Mutating a minibinder against VanR

The target is the transcriptional activator protein VanR from Vibrio anguillarum.

Target sequence: MYKILRLIQENQQITSHDDLENVLNGLNNLIGHEFFLFGLSFQPTLKTSETLVTDNYPNSWRQQYDESGFMHIDPIVKYSITNFLPIRWDDAKRVNNDGRVIFEEARCNGLKAGFSIPIHGLRGEFGMISFATSDTKSYDLNQQSIHTSQLIVPLLAHNIGNITRYHKDAKPRAVLTAREVQCLAWAAEGKSAWEIATIINTSERTVKFHFSNACKKLGATNRYQAITKAILGGYINPYL

Starting binder sequence: GERIYIYARDRETDDYYEAIIEKNRTVYRSSSGSSFFLPFLYARYKSGRVSPRYEVYIRRERR

Folding the sequences together gives this model.
């Protein structure tokens, strides 16, 4: 436990690919695993998507995985989109026949046992961190390793902004005022401009002004698109 | 190390796909809302099986 806390303390800022690799290798060493994979998917814009993978998996396995299109049927990828709790590969492979094939092929490449932990960002980013080993002995390795590895998740999530930025020509994120955010949040709950005006003690004209400005800043043509972009961009979290 | 760039365009939809592949780092991008398709397309291009629907370009760069 305390060794993982030191690793976290010493790596608060992850501002390069090397920083990320160092953290993941450091955790591998602590849990006695040979292999790691960090995968993160996000949308830089409403129309574009991006997936980053940082791993030390064997090149032969990475090539086979890509060439076979396994990402589309991988039960770990599917699980990580909608789940937060760790999953052992032994449990994941029972989902369907495609999962069994993927894990059998991974085993042939030295990834004989492993587990994955979903990771989610504040702005709709999703992904996972996976750890694997060629040593298939005992549940004790897997259980303690899972508990130790879970402690890294807040550090990785905290650094998602840095991780998504350091490899690209990132454009600045739109900056919404507190009032623009407030108006969009109430609109996402179905409030009309005059209702919002009453709630925040202002005029309907002022609320419409905030919507107009938010639309311009988000590149939206109407409030519905502005709300969608604000949710996907992490500016608001609507109550449903 | 070697870095591989893959660029592809779907001639029917004008969607684009991009991959940057190097030893411990891979990036997939797309204009279609999903970046999962490009590894499959790259494999088919390498084998000479890419259909006329996709325009594919591959560059290699030494680092």
């Amino acid at each position: 436990m305390y060794k993982i806390l030191r690793l976290i303390q010493e790596n608060q800022q992850i501002t390069s690919h090397d920083d990320l690799e160092n953290v993941l290798n450091g955790l591998n060493n602590l849990i006695g695993h040979e292999f790691f994979l960090f995968g993160l998917s996000f949308q830089p814009t409403l129309k574009t998507s991006e997936t980053l993978v940082t791993d030390n998996y064997p090149n032969s396995w990475r090539q086979q995985y890509d060439e076979s299109g396994f990402m589309h049927i991988d039960p770990i990828v599917k699980y990580s989109i909608t789940n937060f709790l760790p999953i052992r590969w032994d449990d994941a492979k029972r989902v369907n026949n495609d999962g069994r094939v993927i894990f059998e092929e991974a085993r042939c490449n030295g990834l004989k046992a492993g587990f994955s932990i979903p990771i989610h960002g504040l702005r709709g980013e999703f992904g996972m961190i996976s750890f694997a080993t060629s040593d298939t002995k005992s549940y004790d390795l897997n259980q303690q390793s899972i508990h130790t590895s879970q402690l890294i998740v807040p550090l990785l999530a905290h650094n998602i902004g840095n991780i998504t930025r350091y490899h690209k020509d990132a454009k600045p994120r739109a900056v919404l005022t507190a009032r623009e955010v407030q108006c969009l949040a109430w609109a996402a709950e179905g409030k009309s401009a005059w209702e919002i005006a009453t709630i925040i003690n202002t005029s309907e004209r002022t609320v419409k002004f905030h919507f107009s400005n938010a639309c311009k800043k988000l590149g939206a043509t109407n409030r519905y698109q502005a709300i969608t972009k604000a949710i996907l961009g992490g500016y608001i979290n609507p109550y449903l | 190390g070697e870095r591989i760039y893959i660029y592809a365009r779907d001639r029917e939809t004008d969607d684009y796909y991009e991959a940057i592949i190097e030893k411990n780092r891979t990036v997939y991008r797309s204009s279609s809302g999903s970046s999962f398709f490009l590894p499959f397309l790259y494999a088919r291009y390498k084998s000479g099986r890419v259909s006329p629907r996709y325009e594919v370009y591959i560059r290699r760069e030494r680092r």

All structures and effects on binding described here are computed predictions, not measurements.

Round 1 applies I21R/K23P to the starting design, which is the first baseline. Neither Ile21, in the binder's second strand, nor Lys23, in the following loop, has a steady target contact. Computed binding is about unchanged, and the baseline stays. Arg21 forms a salt bridge with target Asp66 and also meets Arg62 and Gln63, while the Pro23 backbone hydrogen-bonds to target Arg62. Losses elsewhere, including binder Val27 against target Leu52, may offset these gains.

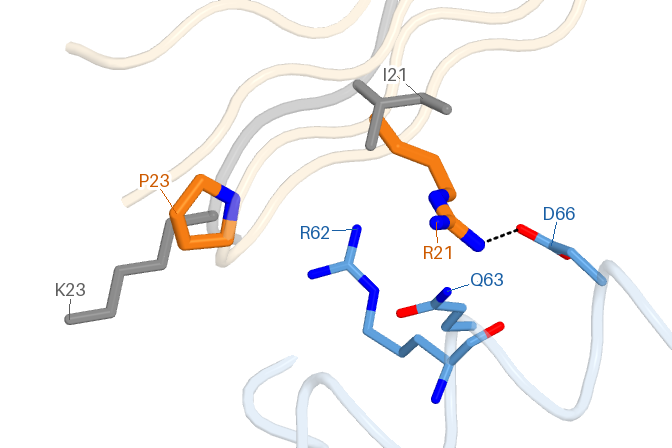
I21R/K23P with target Arg62, Gln63 and Asp66, showing old side chains in gray, new ones in orange and target residues in blue. Only one of the repeated predictions is pictured each time, with dashes for its possible hydrogen bonds; some don't hold up in repeat predictions, and the text doesn't count them.

Round 2 tries I6L/A19I/I21R/T26I. Of the old residues, only Thr26 in the binder's third strand holds the target, through a backbone hydrogen bond to its Val53. The predicted effect is strongly negative, and the set is dropped. The binder can no longer be placed reliably, so the contacts cannot identify the mutation responsible.

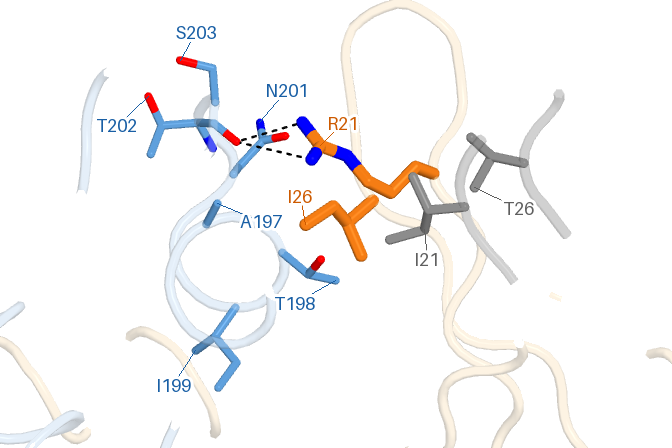
T26I and I21R, with the old binder overlaid on the new pose near target Thr198, Ile199 and Thr202.

Round 3 is Y28N/S34N. Binder Tyr28 pairs backbones with target Thr51, rests against it and hydrogen-bonds to target Asp66; the backbone of loop residue Ser34 bonds to target Ser49. Predicted affinity decreases, and the baseline stands. No dependable pose emerges. Asparagine is probably too short to replace the tyrosine, though S34N may contribute.

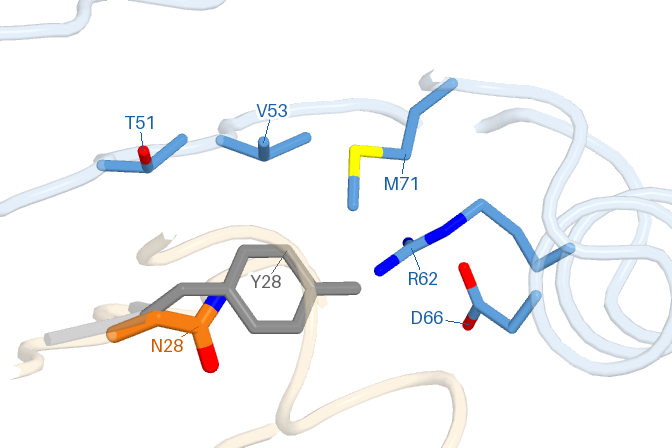
Y28N among target Thr51, Val53, Arg62, Asp66 and Met71.

Round 4 makes S30N/S31K. Binder Ser30 ends the third strand with backbone pairing and a further hydrogen bond to target Ser49, while Ser31 only grazes target Lys47 and Thr48. Computed binding goes down sharply, and both serines stay. The pose is uncertain, so crowding at binder position 30 and repulsion from target Lys47 are only possibilities.

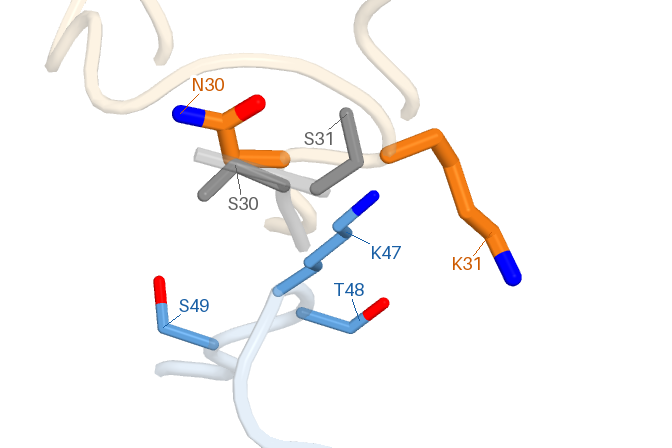
S30N/S31K beside target Lys47, Thr48 and Ser49.

Round 5 tests S30A alone, removing the hydroxyl next to target Ser49. The mutation is predicted to be harmful and is not kept. Ala30 retains the backbone pairing but loses the additional hydrogen bond. That may explain the cost, although other contacts shift too, with binder Val27 leaving target His167.

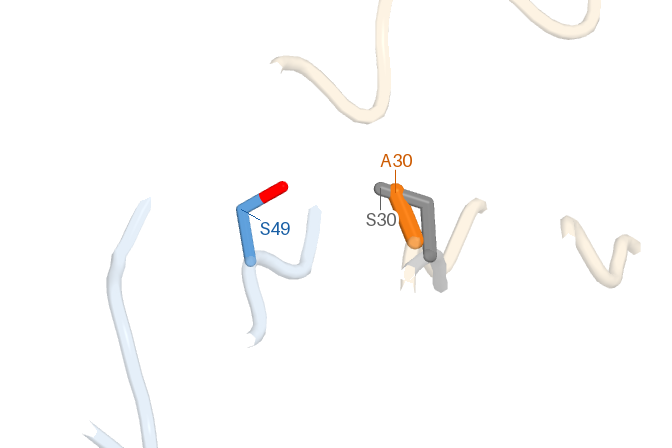
S30A next to target Ser49.

Round 6 combines V27Q/G33Q/S34L/S35N. Binder Val27 lies against target Glu50, Leu52 and His167, and Gly33 brushes target Lys47 and Ser49. The backbones of binder Ser34 and Ser35 bond to that same Ser49, and Ser35 also bonds to target Thr51. Predicted affinity decreases greatly, leaving the baseline in place. There is no trustworthy pose; four larger side chains may simply not fit so near the target.

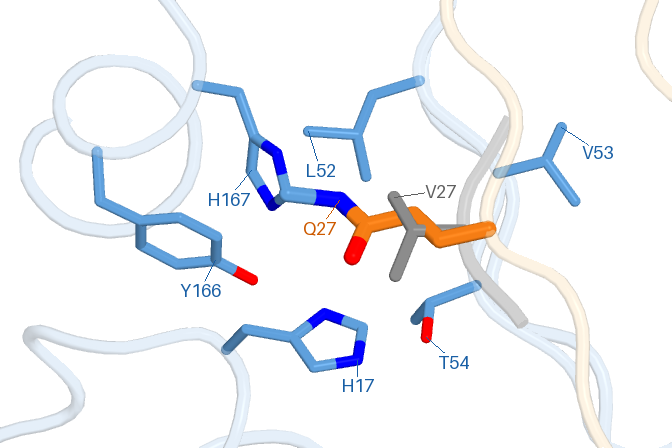
V27Q, with the old binder overlaid on the new pose near target His17, Leu52 and His167.

Round 7 introduces I21R/N24G/F40E/S47Q. Binder loop residue Asn24 hydrogen-bonds to target His17 and Glu21 and pairs backbones with target Asp55. Phe40, in the binder's helix, skims target Asp66 and Glu67, while binder Ile21 and Ser47 have no lasting contacts. The predicted effect is positive, and all four mutations enter the baseline. Arg21 forms a salt bridge with target Asp66, Gly24 keeps only the backbone pairing, and Glu40 and Gln47 lightly touch target His72 and Glu67, respectively. The bridge plausibly helps, but it also appears in round 1 without a net gain, so no single mutation earns the credit.

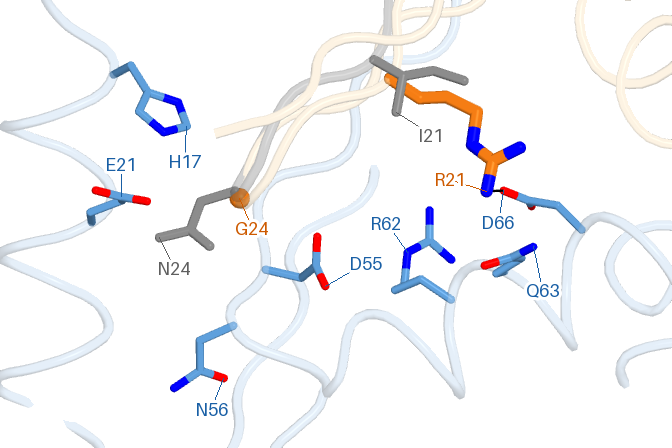
N24G and I21R with target His17, Glu21, Asp55 and Asp66.

Round 8 makes V27I/L38A. In this baseline, binder Val27 only loosely meets target Glu50, Thr51, Leu52 and His167, and helix residue Leu38 has no steady partner on the target. Computed binding goes up, and both mutations are carried forward. Ile27 settles against target Glu50, Leu52 and His167, and binder Tyr28 gains contacts with target Arg62 and Asp66. The extra carbon of isoleucine likely fills spare room, though an indirect effect of Ala38, still out of contact, cannot be excluded.

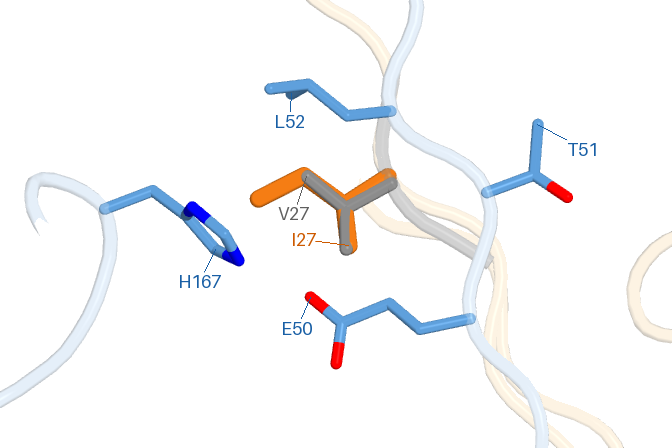
V27I beside target Glu50, Thr51, Leu52 and His167.

Round 9 tries I27L/S30Y, replacing the isoleucine on that patch and the serine bonded to target Ser49. The pair is predicted to be very harmful and is discarded. No reliable pose is found. Tyrosine is a reasonable suspect, given the earlier results at binder position 30, but leucine also lacks the beta branching that suits a strand.

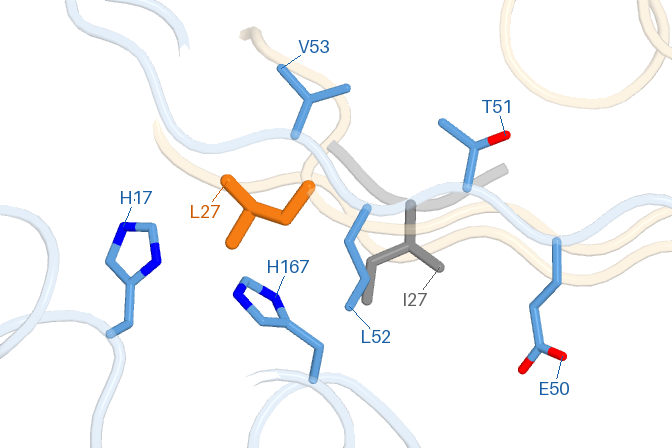
I27L with target Glu50, Leu52 and His167.

Round 10 is Y28F/S30A/E40D/K46A. Binder Tyr28 lies on target Thr51 and hydrogen-bonds to target Arg62 and Asp66. Ser30 bonds to target Ser49, Glu40 meets target Gly69 and His72, and Lys46 grazes target Glu67. Predicted affinity decreases steeply, and the baseline holds. The binder shifts, bringing Phe28 and Ala30 against target Glu50 and Asp40 near the like charge of target Asp66, which loses its salt bridge to binder Arg21. Removing two hydroxyls may cost bonds that help position the strand.

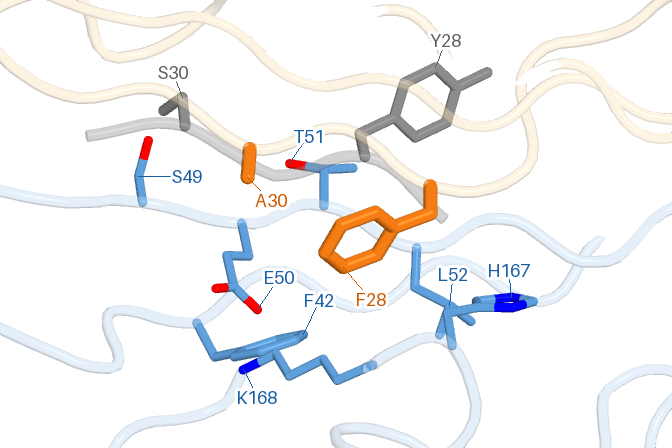
Y28F and S30A, with the old binder overlaid on the new pose near target Ser49, Glu50 and His167.

Round 11 makes the single mutation P39A, at a helix proline resting on target Asp66. Predicted affinity increases, and Ala39 joins the baseline. It sits against target Met71, as binder Tyr28 now does, although some strand contacts are lost, including binder Ile27 with target Leu52. Alanine restores a backbone amide hydrogen and favors helices, which probably lets this one settle onto the hydrophobic methionine.

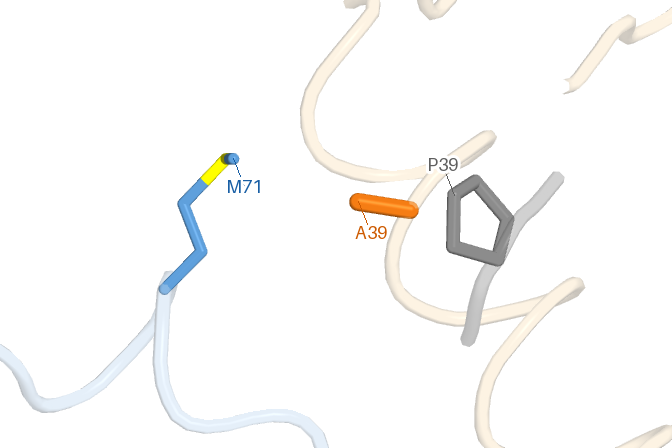
P39A, with the old binder overlaid on the new pose beside target Met71.

Round 12 changes two binder loops with K23P/S31E. Lys23 has no stable contact, and Ser31 just reaches target Lys47 and Thr48. The predicted effect is neutral, so neither is adopted. Pro23 brushes target Asn59, and Glu31 forms no salt bridge with target Lys47, suggesting that both are too peripheral to add much.

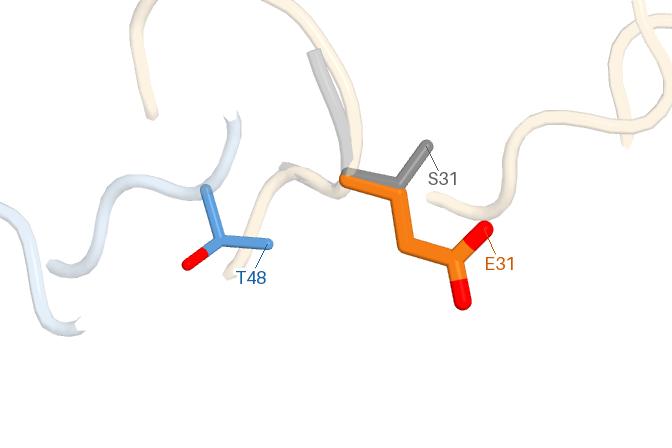
S31E near target Thr48.

Round 13 applies R21Y/G24N/T26A/E40F. Binder Arg21 bridges to target Asp66, Gly24 and Thr26 pair backbones with target Asp55 and Val53, and Glu40 leans on target His72. The set is predicted to be harmless but no improvement, and the baseline stays. Tyr21 hydrogen-bonds to target Asp66, Asn24 regains target Glu21, both backbone pairings survive, and Phe40 finds no steady partner. The exchanges appear to balance out.

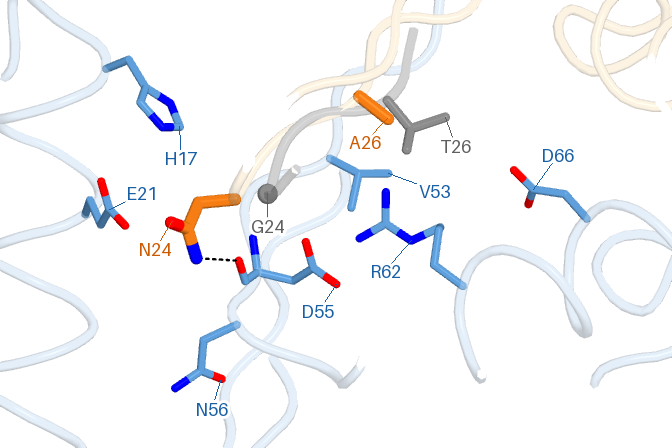
G24N and T26A with target Glu21, Val53 and Asp55.

Round 14 takes S31E by itself, at the binder serine that skims target Lys47 and Thr48. Computed binding stays level, and Ser31 is retained. The glutamate touches the same residues just as faintly, which again suggests that an opposite charge nearby is worth little unless the two actually pair.

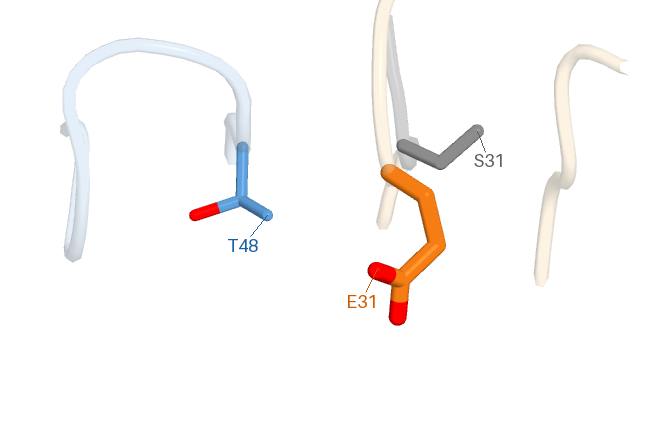
S31E alone, beside target Thr48.

Round 15 tests T26D/A43G. Binder Thr26 pairs backbones with target Val53, and Ala43 in the helix sits against target Glu67. The predicted effect is strongly negative, and both are dropped. Asp26 keeps the pairing and gains a salt bridge with target Arg62, but lies close to target Asp55 and Asp66. Gly43 hardly reaches target Glu67, and binder Ala39 leaves target Met71. Charge repulsion and a helix loosened by glycine are both plausible causes.

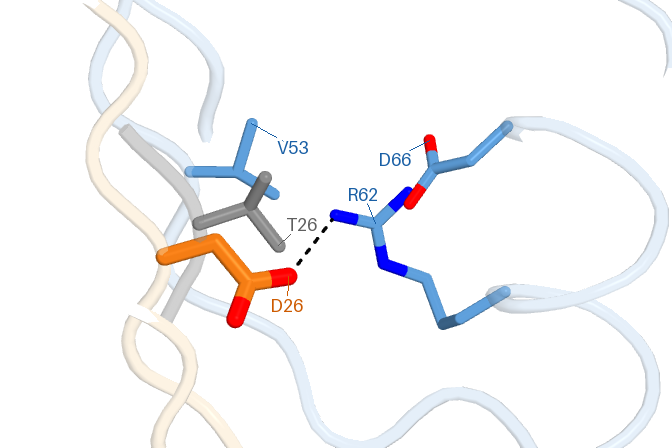
T26D among target Val53, Arg62 and Asp66.

Round 16 makes G24Y, at the loop glycine whose backbone pairs with target Asp55. Computed binding goes down by a wide margin, so glycine stays. Tyr24 keeps that pairing and lies against target Glu21 and Asn56, but binder Arg21 loses its bridge to target Asp66, and binder Tyr28 and Phe36 leave target Met71 and Val77. Since asparagine is tolerated here, the likely problem is the bulk of the ring disturbing how the binder sits.

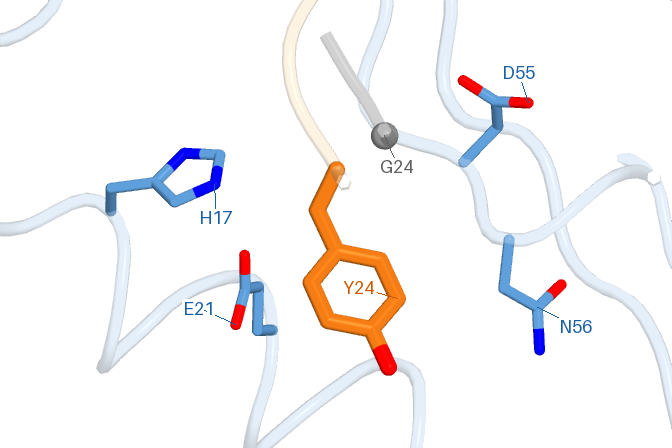
G24Y with target His17, Glu21, Asp55 and Asn56.

Round 17 tries E40F/A43L in the binder's helix, where Glu40 rests on target His72 and Ala43 on target Glu67. This pair is predicted to be very harmful and is not kept. Neither new side chain holds a contact, and binder Tyr28 and Ser35 lose some of theirs. Phe40 is tolerated in round 13, so suspicion falls on leucine being too large for position 43, though it is not tested alone.

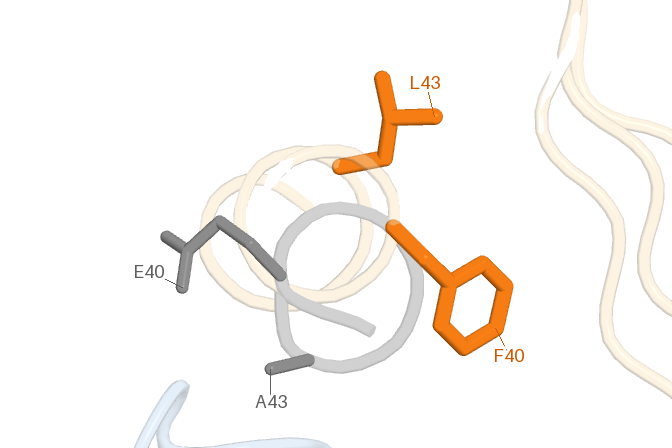
A43L and E40F, with the old binder overlaid on the new pose.

The best design is the baseline set in round 11. It carries I21R/N24G/V27I/L38A/P39A/F40E/S47Q, its interface is confidently modelled, and its predicted binding is far better than that of the start.

Final binder sequence: GERIYIYARDRETDDYYEAIREKGRTIYRSSSGSSFFAAELYARYKQGRVSPRYEVYIRRERR

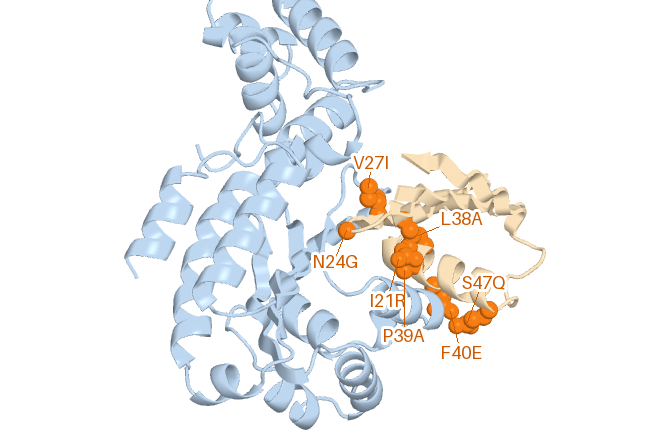
The final complex, with the target pale blue, the binder pale orange and side chains that differ from the start as orange spheres.

Against VanR, the predictions favor a binder that lays a strand alongside the target's own, with binder positions 24, 26, 28 and 30 pairing backbones with target Asp55, Val53, Thr51 and Ser49. Along this stretch they favor glycine or asparagine at 24, a small uncharged residue at 26, a beta-branched hydrophobic residue at 27 against target His167, tyrosine at 28 reaching target Asp66, and serine at 30. Binder Arg25 lies on target His17 and His167, while binder Arg21 and Arg29 complement target Asp66 and Glu50. Tyrosine also appears workable at 21.

The binder's helix supplies the rest of the modelled interface. Its Ser35 bonds to target Ser49 and Thr51, its Phe36 covers target Met71, Val77 and Phe126, and its Lys46 forms a salt bridge with target Glu67. Alanine is favored over proline at 39, and probably suits 43 as well.

Single mutations argue against a bulky ring at binder position 24 and against losing the hydroxyl at 30. Combined mutations suggest, less firmly, avoiding an acid at 26, any replacement of Tyr28, and glycine or a large side chain at 43.